Q: The target is an RNA-binding S4 domain-containing protein from Alphaproteobacteria: MNEKIRLDTWLWYARFYKSRTLSSKAISSGHLRVNSTKVNKPASKIQIDDVLTINYGNGVRLIQVKNLGSRRGPASEAQELYFDKSTKETTSFDLNSVSEKSNKSANKRPTKKDRRILDKIVAKTLE

The starting design is a 63-residue minibinder: SYPMVALARDIVEALLAVGWPEGKMTEEEYELVLEDSRYFAEEYGYSPEMGVEVLERIIRVNQ

Predicted structure:
């Protein structure tokens, strides 16, 4: 019987997102595929050997689940939860810095205005 | 202090992810942010209650 874990929890354990909230938002926003199928429910279950595609907007990571984990531990523990398949592709990918798909204008969602809004809220809170 | 700034930044980022302040948070969304706030606080060496206090202050001061 294969054990399963919530996708949002696993992404958080593996440190792909700094919080469960951000993990949940990424899934509901359509940034995750499990075995090539888009998944939009944060509570969706995954298991060992599932292959995840994580879309950051400016790039994609291909990850295979190695372990389910039991907590969000330090970075070294998190790295043991998965195999990063995208780094096996080629170093020539790194030399080709002008990949057209990763350079599309859709990669400009985070703006300096968004960071300024966050910084203003933090400053006001800590006054 | 740098840890308190980092805590507040992490909490605000979670709030923005659920559409605060412009959208209404569902109760489930609020609980998730609350859980994150406790966790963030512990990572920076604060009590979980400090995380809750910072979250509540962010909401109160910026509403």
């Amino acid at each position: 019987m294969n054990e399963k874990i919530r996708l949002d929890t696993w992404l958080w354990y593996a440190r792909f997102y700094k919080s469960r909230t951000l993990s949940s938002k990424a899934i509901s926003s359509g940034h995750l595929r499990v075995n090539s199928t888009k998944v939009n429910k944060p509570a969706s279950k995954i298991q060992i050997d599932d292959v995840l595609t994580i879309n950051y907007g400016n790039g994609v990571r291909l990850i295979q689940v190695k372990n389910l984990g039991s907590r969000r531990g330090p970075a070294s523990e998190a790295q043991e939860l998965y195999f990063d398949k995208s780094t096996k592709e080629t170093t020539s990918f790194d030399l080709n810095s002008v990949s057209e798909k990763s350079n599309k204008s859709a990669n400009k969602r985070p703006t300096k205005k968004d960071r300024r809004i966050l910084d203003k809220i933090v400053a006001k809170t800590l006054e | 202090s740098y840890p308190m700034v980092a805590l507040a930044r992490d909490i605000v980022e979670a709030l923005l992810a659920v559409g605060w302040p412009e959208g209404k948070m569902t109760e489930e969304e609020y609980e998730l942010v609350l859980e994150d706030s406790r966790y963030f606080a512990e990572e920076y060496g604060y009590s979980p209650e400090m995380g809750v206090e910072v979250l509540e202050r962010i909401i109160r001061v910026n509403q």

Where do they meet?

A: The binder's three helices span two target patches. One is largely polar and basic, running from Lys18 to Lys25 and including Trp12 and Arg72. The other is a more hydrophobic helix face near the C-terminus, with Leu118, Ile121, Val122, Thr125 and Leu126. All structures and binding effects here are computed, not measured.

Q: The first mutant swaps binder Ala8 to Val and Leu16 to Tyr in helix 1, and Tyr39 to Asn in helix 2. On the target, Ala8 touches Val122 and Leu126, Leu16 touches Leu118, and Tyr39 touches Trp12 and hydrogen-bonds to Arg72. True or false: binding changes very little.

A: False; predicted binding improves, making this the running best. Val8 adds target Thr125, Tyr16 only grazes target Ile117 and Ile121, and Asn39 keeps just Trp12. Valine may fill space better, though no swap is tested alone.

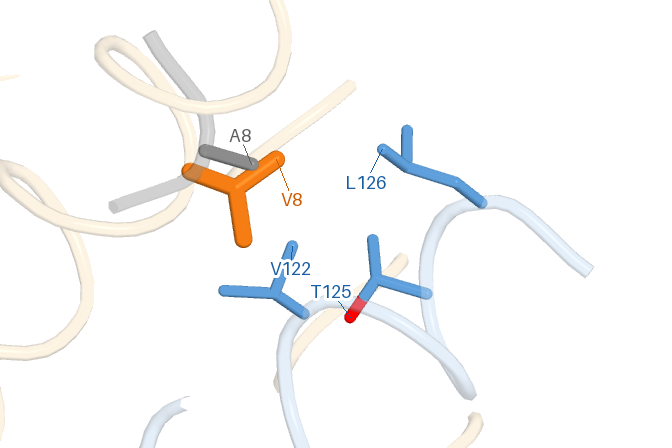
Binder Ala8 to Val, old side chain gray and new orange, with target Val122, Thr125 and Leu126 in blue. Each close-up shows one of several predicted models, with close polar atoms joined by dashes; a bond that most other predictions lack is treated as absent in the text.

Q: Binder Ala17 touches target Lys25, and Glu43 forms a salt bridge with target Arg72. Is Ala17 to Asp with Glu43 to Asn favourable?

A: No, it is predicted to be strongly unfavourable. Asp17 pairs with Lys25, but Asn43 has no lasting contact. The new salt bridge may not make up for the lost one.

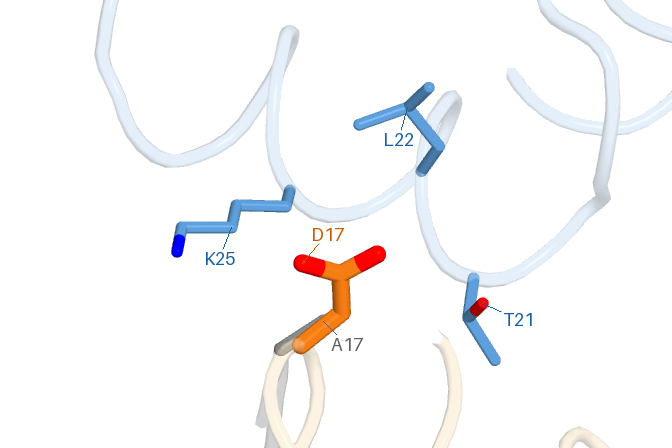
Binder Ala17 to Asp, with target Thr21, Leu22 and Lys25.

Q: In the running best, Val5 touches target Val122, while loop residue Pro21 has no steady partner. Does Val5 to Arg with Pro21 to Leu sacrifice binding strength?

A: No, modelled strength improves, and both swaps carry forward. Arg5 lies against target Leu126, Leu21 meets target Ile117 and Leu118, and Tyr16 gains a hydrogen bond to target Asp114. Broader coverage of that helix probably helps.

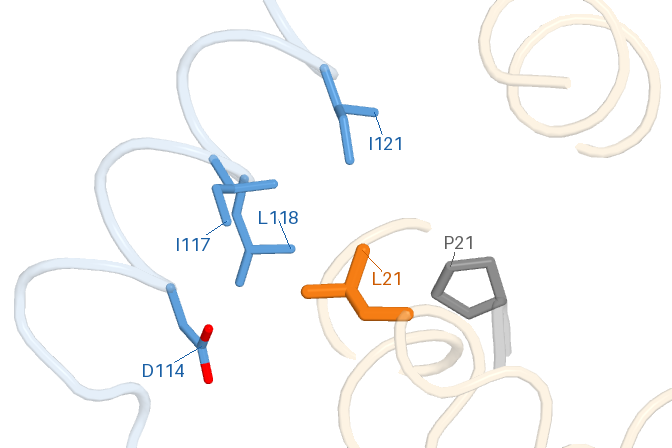
Binder Pro21 to Leu, with target Asp114, Ile117, Leu118 and Ile121.

Q: Binder Val8 touches target Val122, Thr125 and Leu126, Arg9 also touches Val122, and Val61 meets target Lys124. What happens with Val8 to Leu, Arg9 to Asp and Val61 to Gln?

A: Predicted binding stays about level, so the running best stands. Leu8 keeps the same partners, Asp9 brushes Val122, and Gln61 retains a backbone hydrogen bond to Lys124. Those surviving contacts may explain the tolerance.

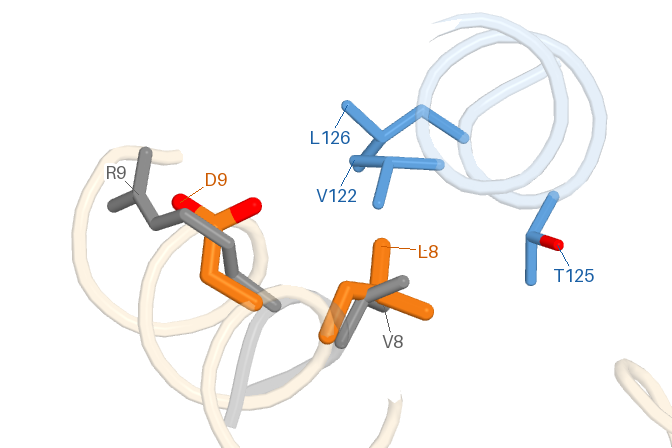
Binder Val8 to Leu and Arg9 to Asp, with target Val122, Thr125 and Leu126.

Q: Binder Arg5 rests on target Leu126, and Ile58, in helix 3, on target Thr125. True or false: Arg5 to Lys with Ile58 to Glu makes little difference.

A: False; computed binding deteriorates sharply. Lys5 keeps Leu126, but Glu58 leaves Thr125 and only skims target Ile121. Putting a charge where a hydrophobic side chain sat is the likelier problem.

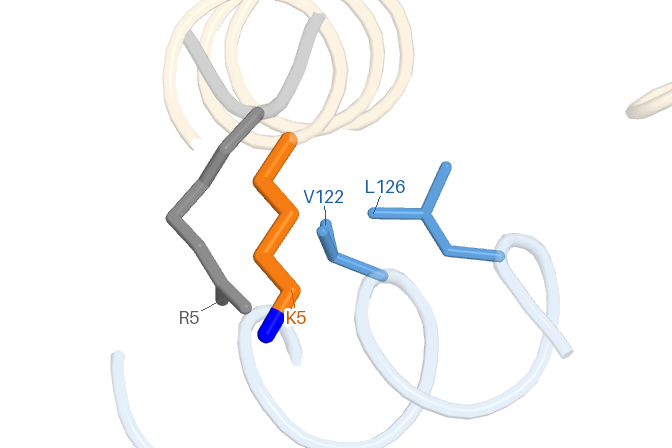
Binder Arg5 to Lys, with target Val122 and Leu126.

Q: Binder Val12 touches target Leu118 and Val122, Tyr16 hydrogen-bonds to target Asp114, and Ala17 grazes target Leu22 and Lys25. Are Val12 to Met, Tyr16 to Gln and Ala17 to Glu favourable together?

A: No, the prediction is highly unfavourable. The binder shifts, and although Glu17 settles against Leu22 and Lys25, neither Met12 nor Gln16 holds a contact. Helix 1 seems to lose much of its hydrophobic footing.

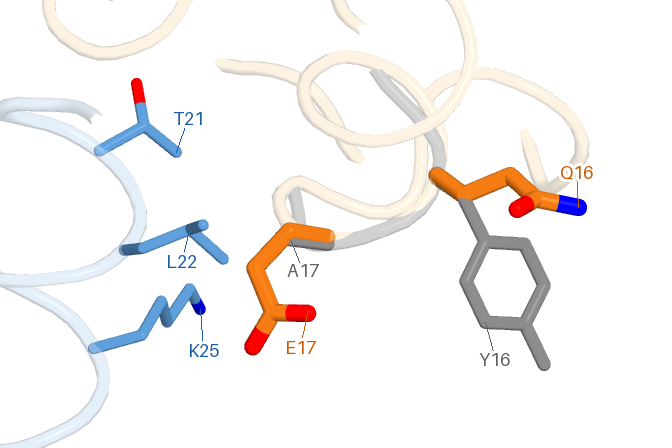
Overlay of binder Tyr16 to Gln and Ala17 to Glu, with target Thr21, Leu22 and Lys25.

Q: Binder Leu21 covers target Ile117 and Leu118, and Phe40 leans on target Lys18 and Ser19. Does Leu21 to Lys with Phe40 to Val cost binding strength?

A: Yes, much predicted strength is lost. Lys21 touches target Ile121 instead, and Val40 scarcely reaches Lys18. Valine is probably too short to replace the ring, and lysine may suit the hydrophobic patch poorly.

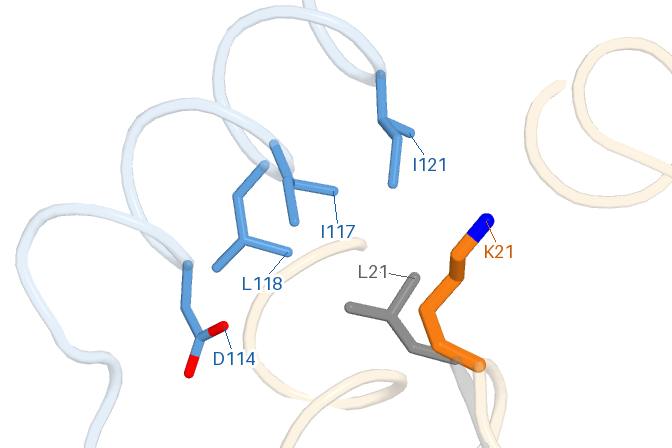
Binder Leu21 to Lys, with target Asp114, Ile117, Leu118 and Ile121.

Q: Binder Asp10 and Glu13 form salt bridges with target Lys18, while Arg57 hydrogen-bonds to the target backbone at Thr125 and Glu127. What follows from Asp10 to Gln, Glu13 to Arg and Arg57 to Glu?

A: Expected binding decreases steeply. The binder cannot be placed reliably, so its new contacts are unknown. Plausibly, Lys18 loses its acidic partners and faces a repelling arginine, while glutamate cannot donate Arg57's hydrogen bonds.

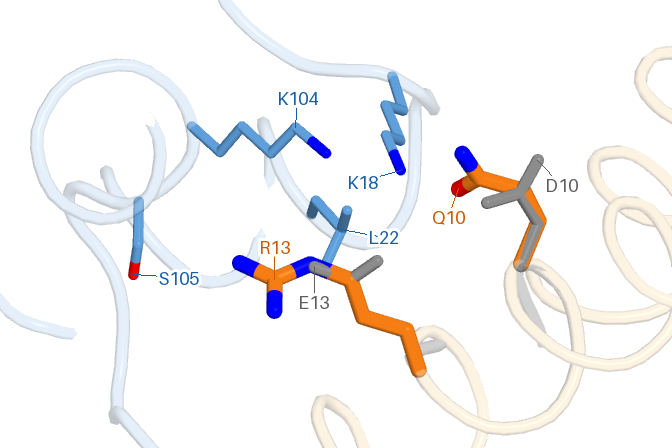
Overlay of binder Glu13 to Arg and Asp10 to Gln, with target Lys18, Leu22, Lys104 and Ser105.

Q: Binder Asp36 hydrogen-bonds to target Ser19 and Thr21 and the backbone of Arg20 and Thr21. Phe40 touches target Lys18 and Ser19, and Glu43 pairs with target Arg72. True or false: Asp36 to Asn, Phe40 to Leu and Glu43 to Tyr hardly affect binding.

A: False; modelled binding deteriorates greatly. The binder shifts, Asn36 merely brushes target Thr90, and Leu40 and Tyr43 find no steady partners. Together, the original residues appear to anchor helix 2.

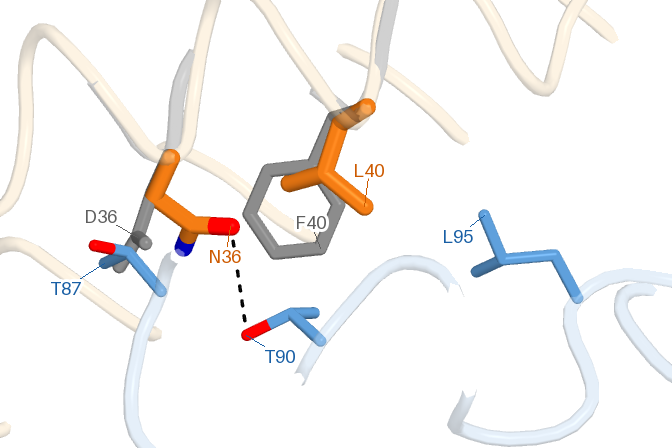
Overlay of binder Asp36 to Asn and Phe40 to Leu, with target Thr87, Thr90 and Leu95.

Q: Binder Arg9 touches target Val122, and Val12 touches target Leu118 and Val122. Is Arg9 to His with Val12 to Ala a favourable change?

A: Yes, it is predicted to be favourable and becomes the running best. His9 keeps Val122, while Ala12 only grazes target Leu118 and Ile121. Glu13 gains Leu118 and Tyr16 gains target Ile117, but binder Trp20 and Leu21 lose contacts. Smaller side chains may let the helices settle, though the contacts give no clear explanation.

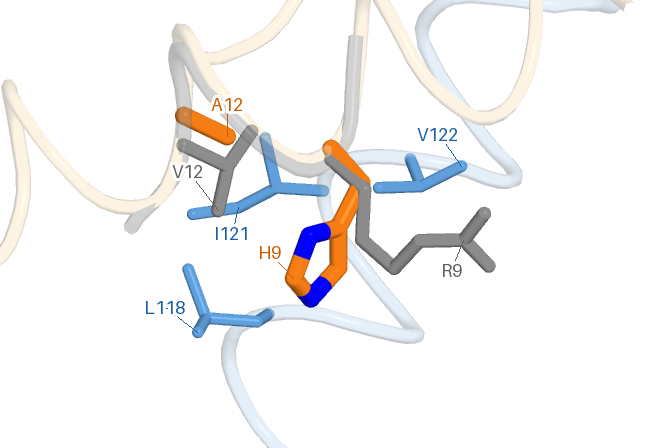
Binder Val12 to Ala and Arg9 to His, with target Leu118, Ile121 and Val122.

Q: Binder Asn39 rests on target Trp12, and Val61 on target Lys124 and Thr125. Does Asn39 to Thr with Val61 to Met sacrifice strength?

A: Yes, computed strength falls. Thr39 hardly reaches Trp12, and Met61 still touches Lys124 but loses both its backbone hydrogen bond there and its contact with Thr125. Either loosening could be responsible.

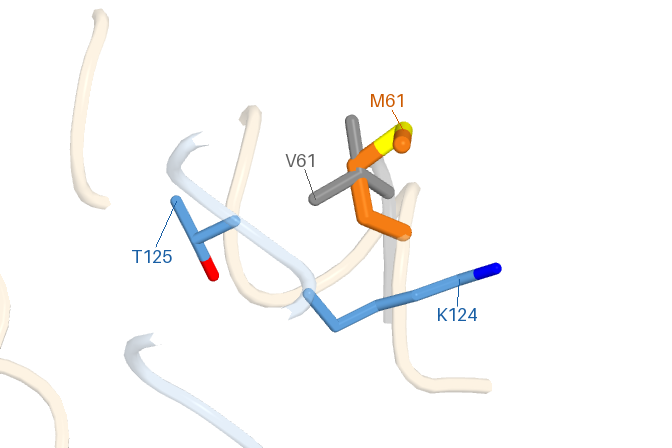
Binder Val61 to Met, with target Lys124 and Thr125.

Q: Binder Met4 grazes target Leu126, Ala17 grazes target Leu22 and Lys25, and Asp36 grips target Ser19 through Thr21. What happens with Met4 to Pro, Ala17 to Ile and Asp36 to Val?

A: Predicted binding decreases sharply. The binder docks differently, with Ile17 and Val36 against the target stretch from Phe93 to Ser99. Valine cannot reproduce aspartate's hydrogen bonds, which probably frees helix 2, and proline may disturb helix 1.

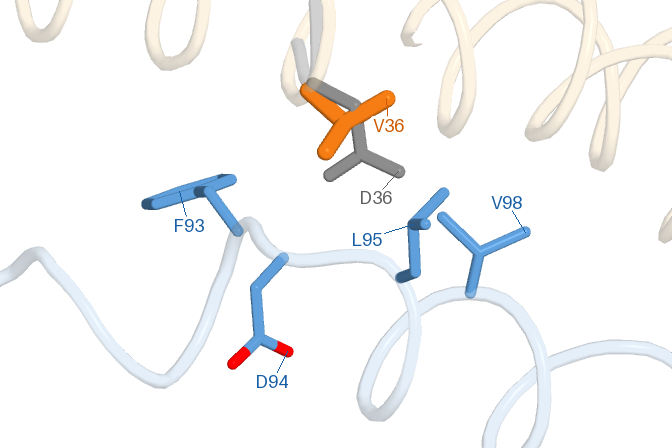
Overlay of binder Asp36 to Val, with target Phe93, Asp94, Leu95 and Val98.

Q: In the running best, Met4 and Asp36 start from those same contacts, and Arg5 touches target Val122 and Leu126. True or false: Met4 to Val, Arg5 to Asn and Asp36 to Tyr change binding very little.

A: False; expected binding deteriorates severely, and no trustworthy arrangement emerges. There are no contacts to interpret, but a bulky ring probably cannot fit where aspartate meets the target backbone.

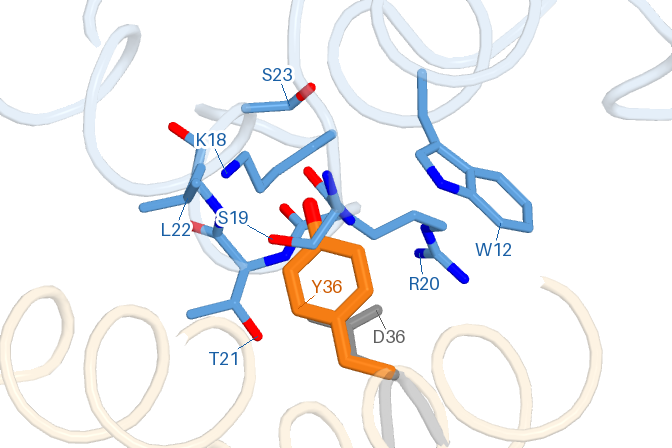
Overlay of binder Asp36 to Tyr, with target Trp12 and Lys18 through Ser23.

Q: Binder Arg5 touches target Val122 and Leu126, while Tyr16 hydrogen-bonds to target Asp114 and lies against Ile117 and Leu118. Is Arg5 to Ile with Tyr16 to His favourable?

A: It is predicted to be roughly neutral and is not kept. Ile5 retains Leu126, and His16 retains Ile117 and the hydrogen bond to Asp114. Another polar ring can apparently do tyrosine's job.

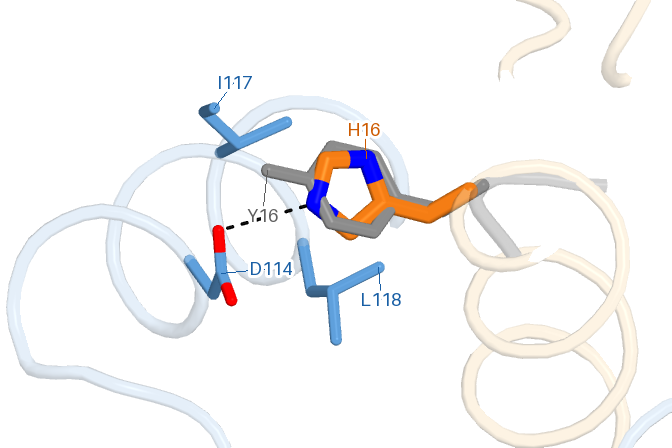
Binder Tyr16 to His, with target Asp114, Ile117 and Leu118.

Q: Binder Ala14 sits against target Thr21, and Leu21 now only skims target Ile117 and Ile121. Does Ala14 to Glu with Leu21 to Ile give up strength?

A: Yes, modelled strength drops. Ile21 keeps the same light contacts. Glu14 hydrogen-bonds to target Ser19 and Thr21, but binder Asp36 loses its bond to Ser19, suggesting that the acids compete.

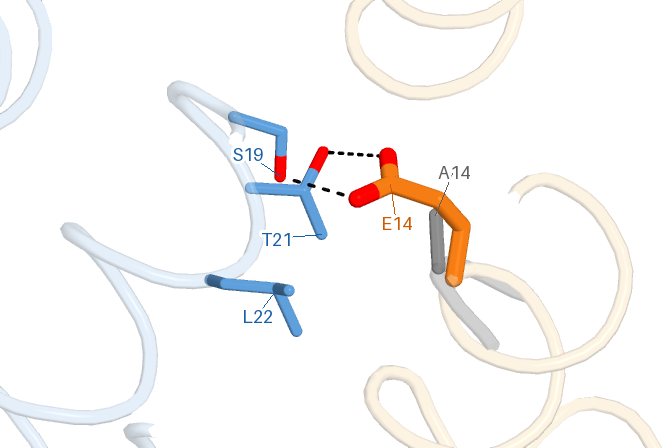
Binder Ala14 to Glu, with target Ser19, Thr21 and Leu22.

Q: Binder Tyr16 bonds to target Asp114, Glu43 to target Arg72, and Arg57 to the target backbone at Thr125 and Glu127. What do Tyr16 to Glu, Glu43 to Asp and Arg57 to Lys do?

A: Computed binding decreases greatly. Glu16 puts a negative charge beside Asp114, Asp43 loses the salt bridge, and Lys57 holds only Thr125. Repulsion and shorter reach probably both contribute.

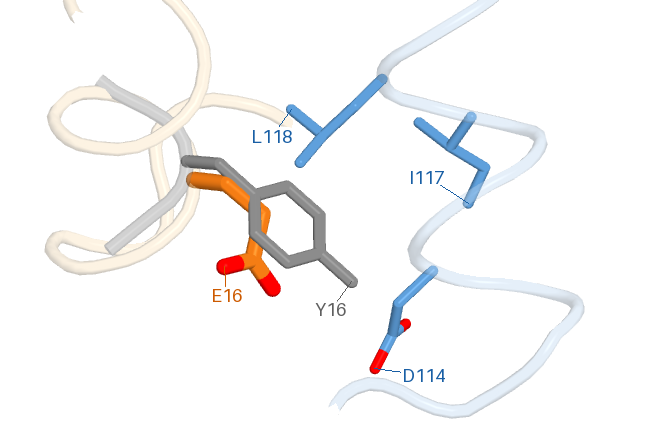
Binder Tyr16 to Glu, with target Asp114, Ile117 and Leu118.

Q: Binder Glu43 pairs with target Arg72, Ile58 touches target Thr125, and Asn62 hydrogen-bonds to that threonine. True or false: Glu43 to Asp, Ile58 to Tyr and Asn62 to Trp leave binding much the same.

A: False; predicted binding deteriorates sharply. Asp43 again lacks a partner, and the binder shifts, with Tyr58 bonding to target Asp114 and Trp62 meeting target Lys113 and Ile117. The large rings may push helix 3 out of register.

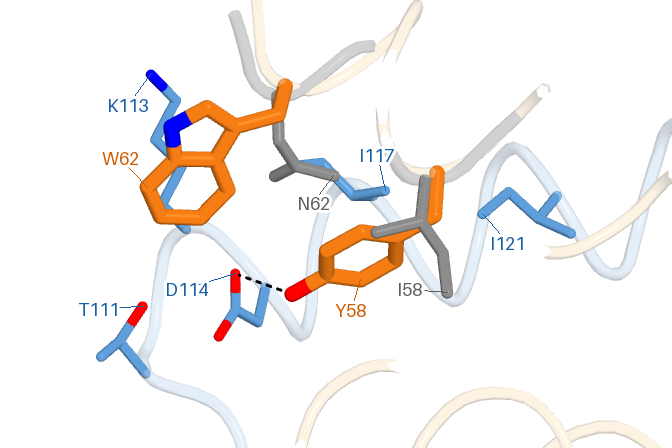
Overlay of binder Asn62 to Trp and Ile58 to Tyr, with target Lys113, Asp114, Ile117 and Ile121.

Q: Binder Leu32 touches target Arg20 and Thr21, and Asn62 touches target Ile121 and Lys124 besides bonding to Thr125. Is Leu32 to Ile with Asn62 to Leu favourable?

A: No, it is modelled as unfavourable. Ile32 keeps the same partners, whereas Leu62 keeps only Ile121. The missing hydrogen bond is a likely cause.

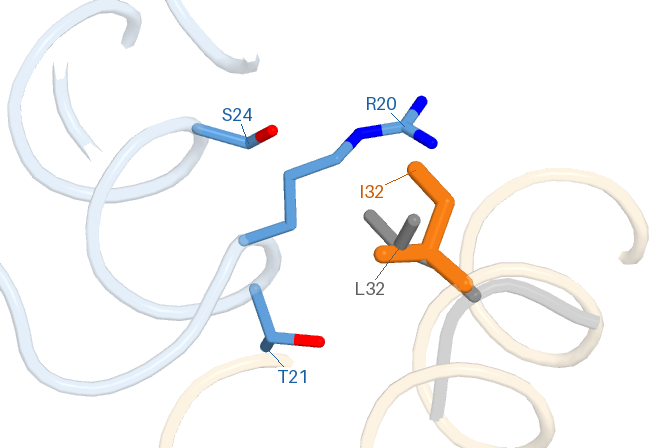
Binder Leu32 to Ile, with target Arg20, Thr21 and Ser24.

Q: Binder Glu13 pairs with target Lys18, Ala14 touches target Thr21, and Leu32 touches target Arg20 and Thr21. Do Glu13 to Tyr, Ala14 to Leu and Leu32 to Gln sacrifice strength?

A: Yes, the predicted loss is large. Tyr13 meets target Leu22 and Pro110, Leu14 adds Leu22, and Gln32 makes only glancing contacts. The new packing seemingly cannot replace the salt bridge and Leu32's fit.

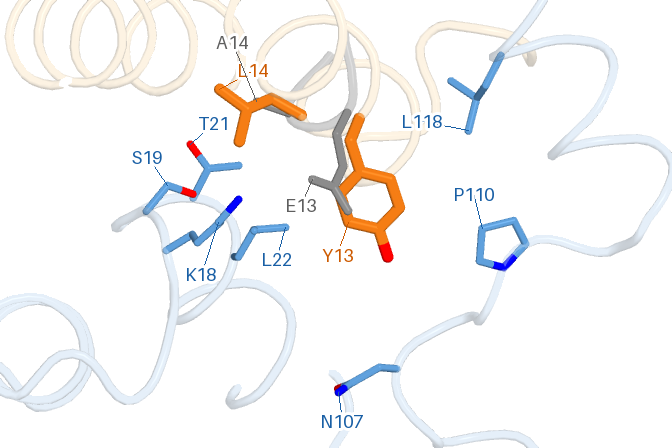
Binder Glu13 to Tyr and Ala14 to Leu, with target Lys18, Thr21, Leu22 and Pro110.

Q: Which design is best overall?

A: The one carrying Val5 to Arg, Ala8 to Val, Arg9 to His, Val12 to Ala, Leu16 to Tyr, Pro21 to Leu and Tyr39 to Asn. It is predicted to bind far better than the start, with a confidently modelled interface. Its sequence is: SYPMRALVHDIAEALYAVGWLEGKMTEEEYELVLEDSRNFAEEYGYSPEMGVEVLERIIRVNQ

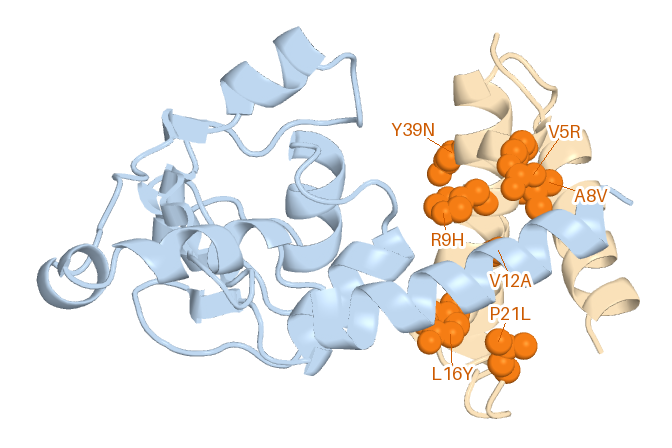
The final complex, target pale blue and binder pale orange, with side chains that differ from the start as orange spheres.

Q: What does this target want from a binder?

A: The swaps come in groups, so individual roles are inferred. At the basic patch, the predictions favour well-placed acids: Asp36 against target Ser19 through Thr21, Asp10 and Glu13 beside target Lys18, and Glu43, long enough to reach target Arg72. Hydrophobic binder residues Leu32 and Phe40 and a small Ala14 support them.

Along the target's C-terminal helix, they favour aliphatic side chains at binder positions 8 and 58, a small one at 12, and a hydrogen-bonding ring at 16 facing target Asp114. Binder Arg57 and Asn62 supply hydrogen bonds around target Thr125, while binder positions 5 and 9 appear more tolerant.

They disfavour removing those acids or shortening Glu43, adding acids at binder positions 14, 16 or 58, and crowding helix 3 with large rings.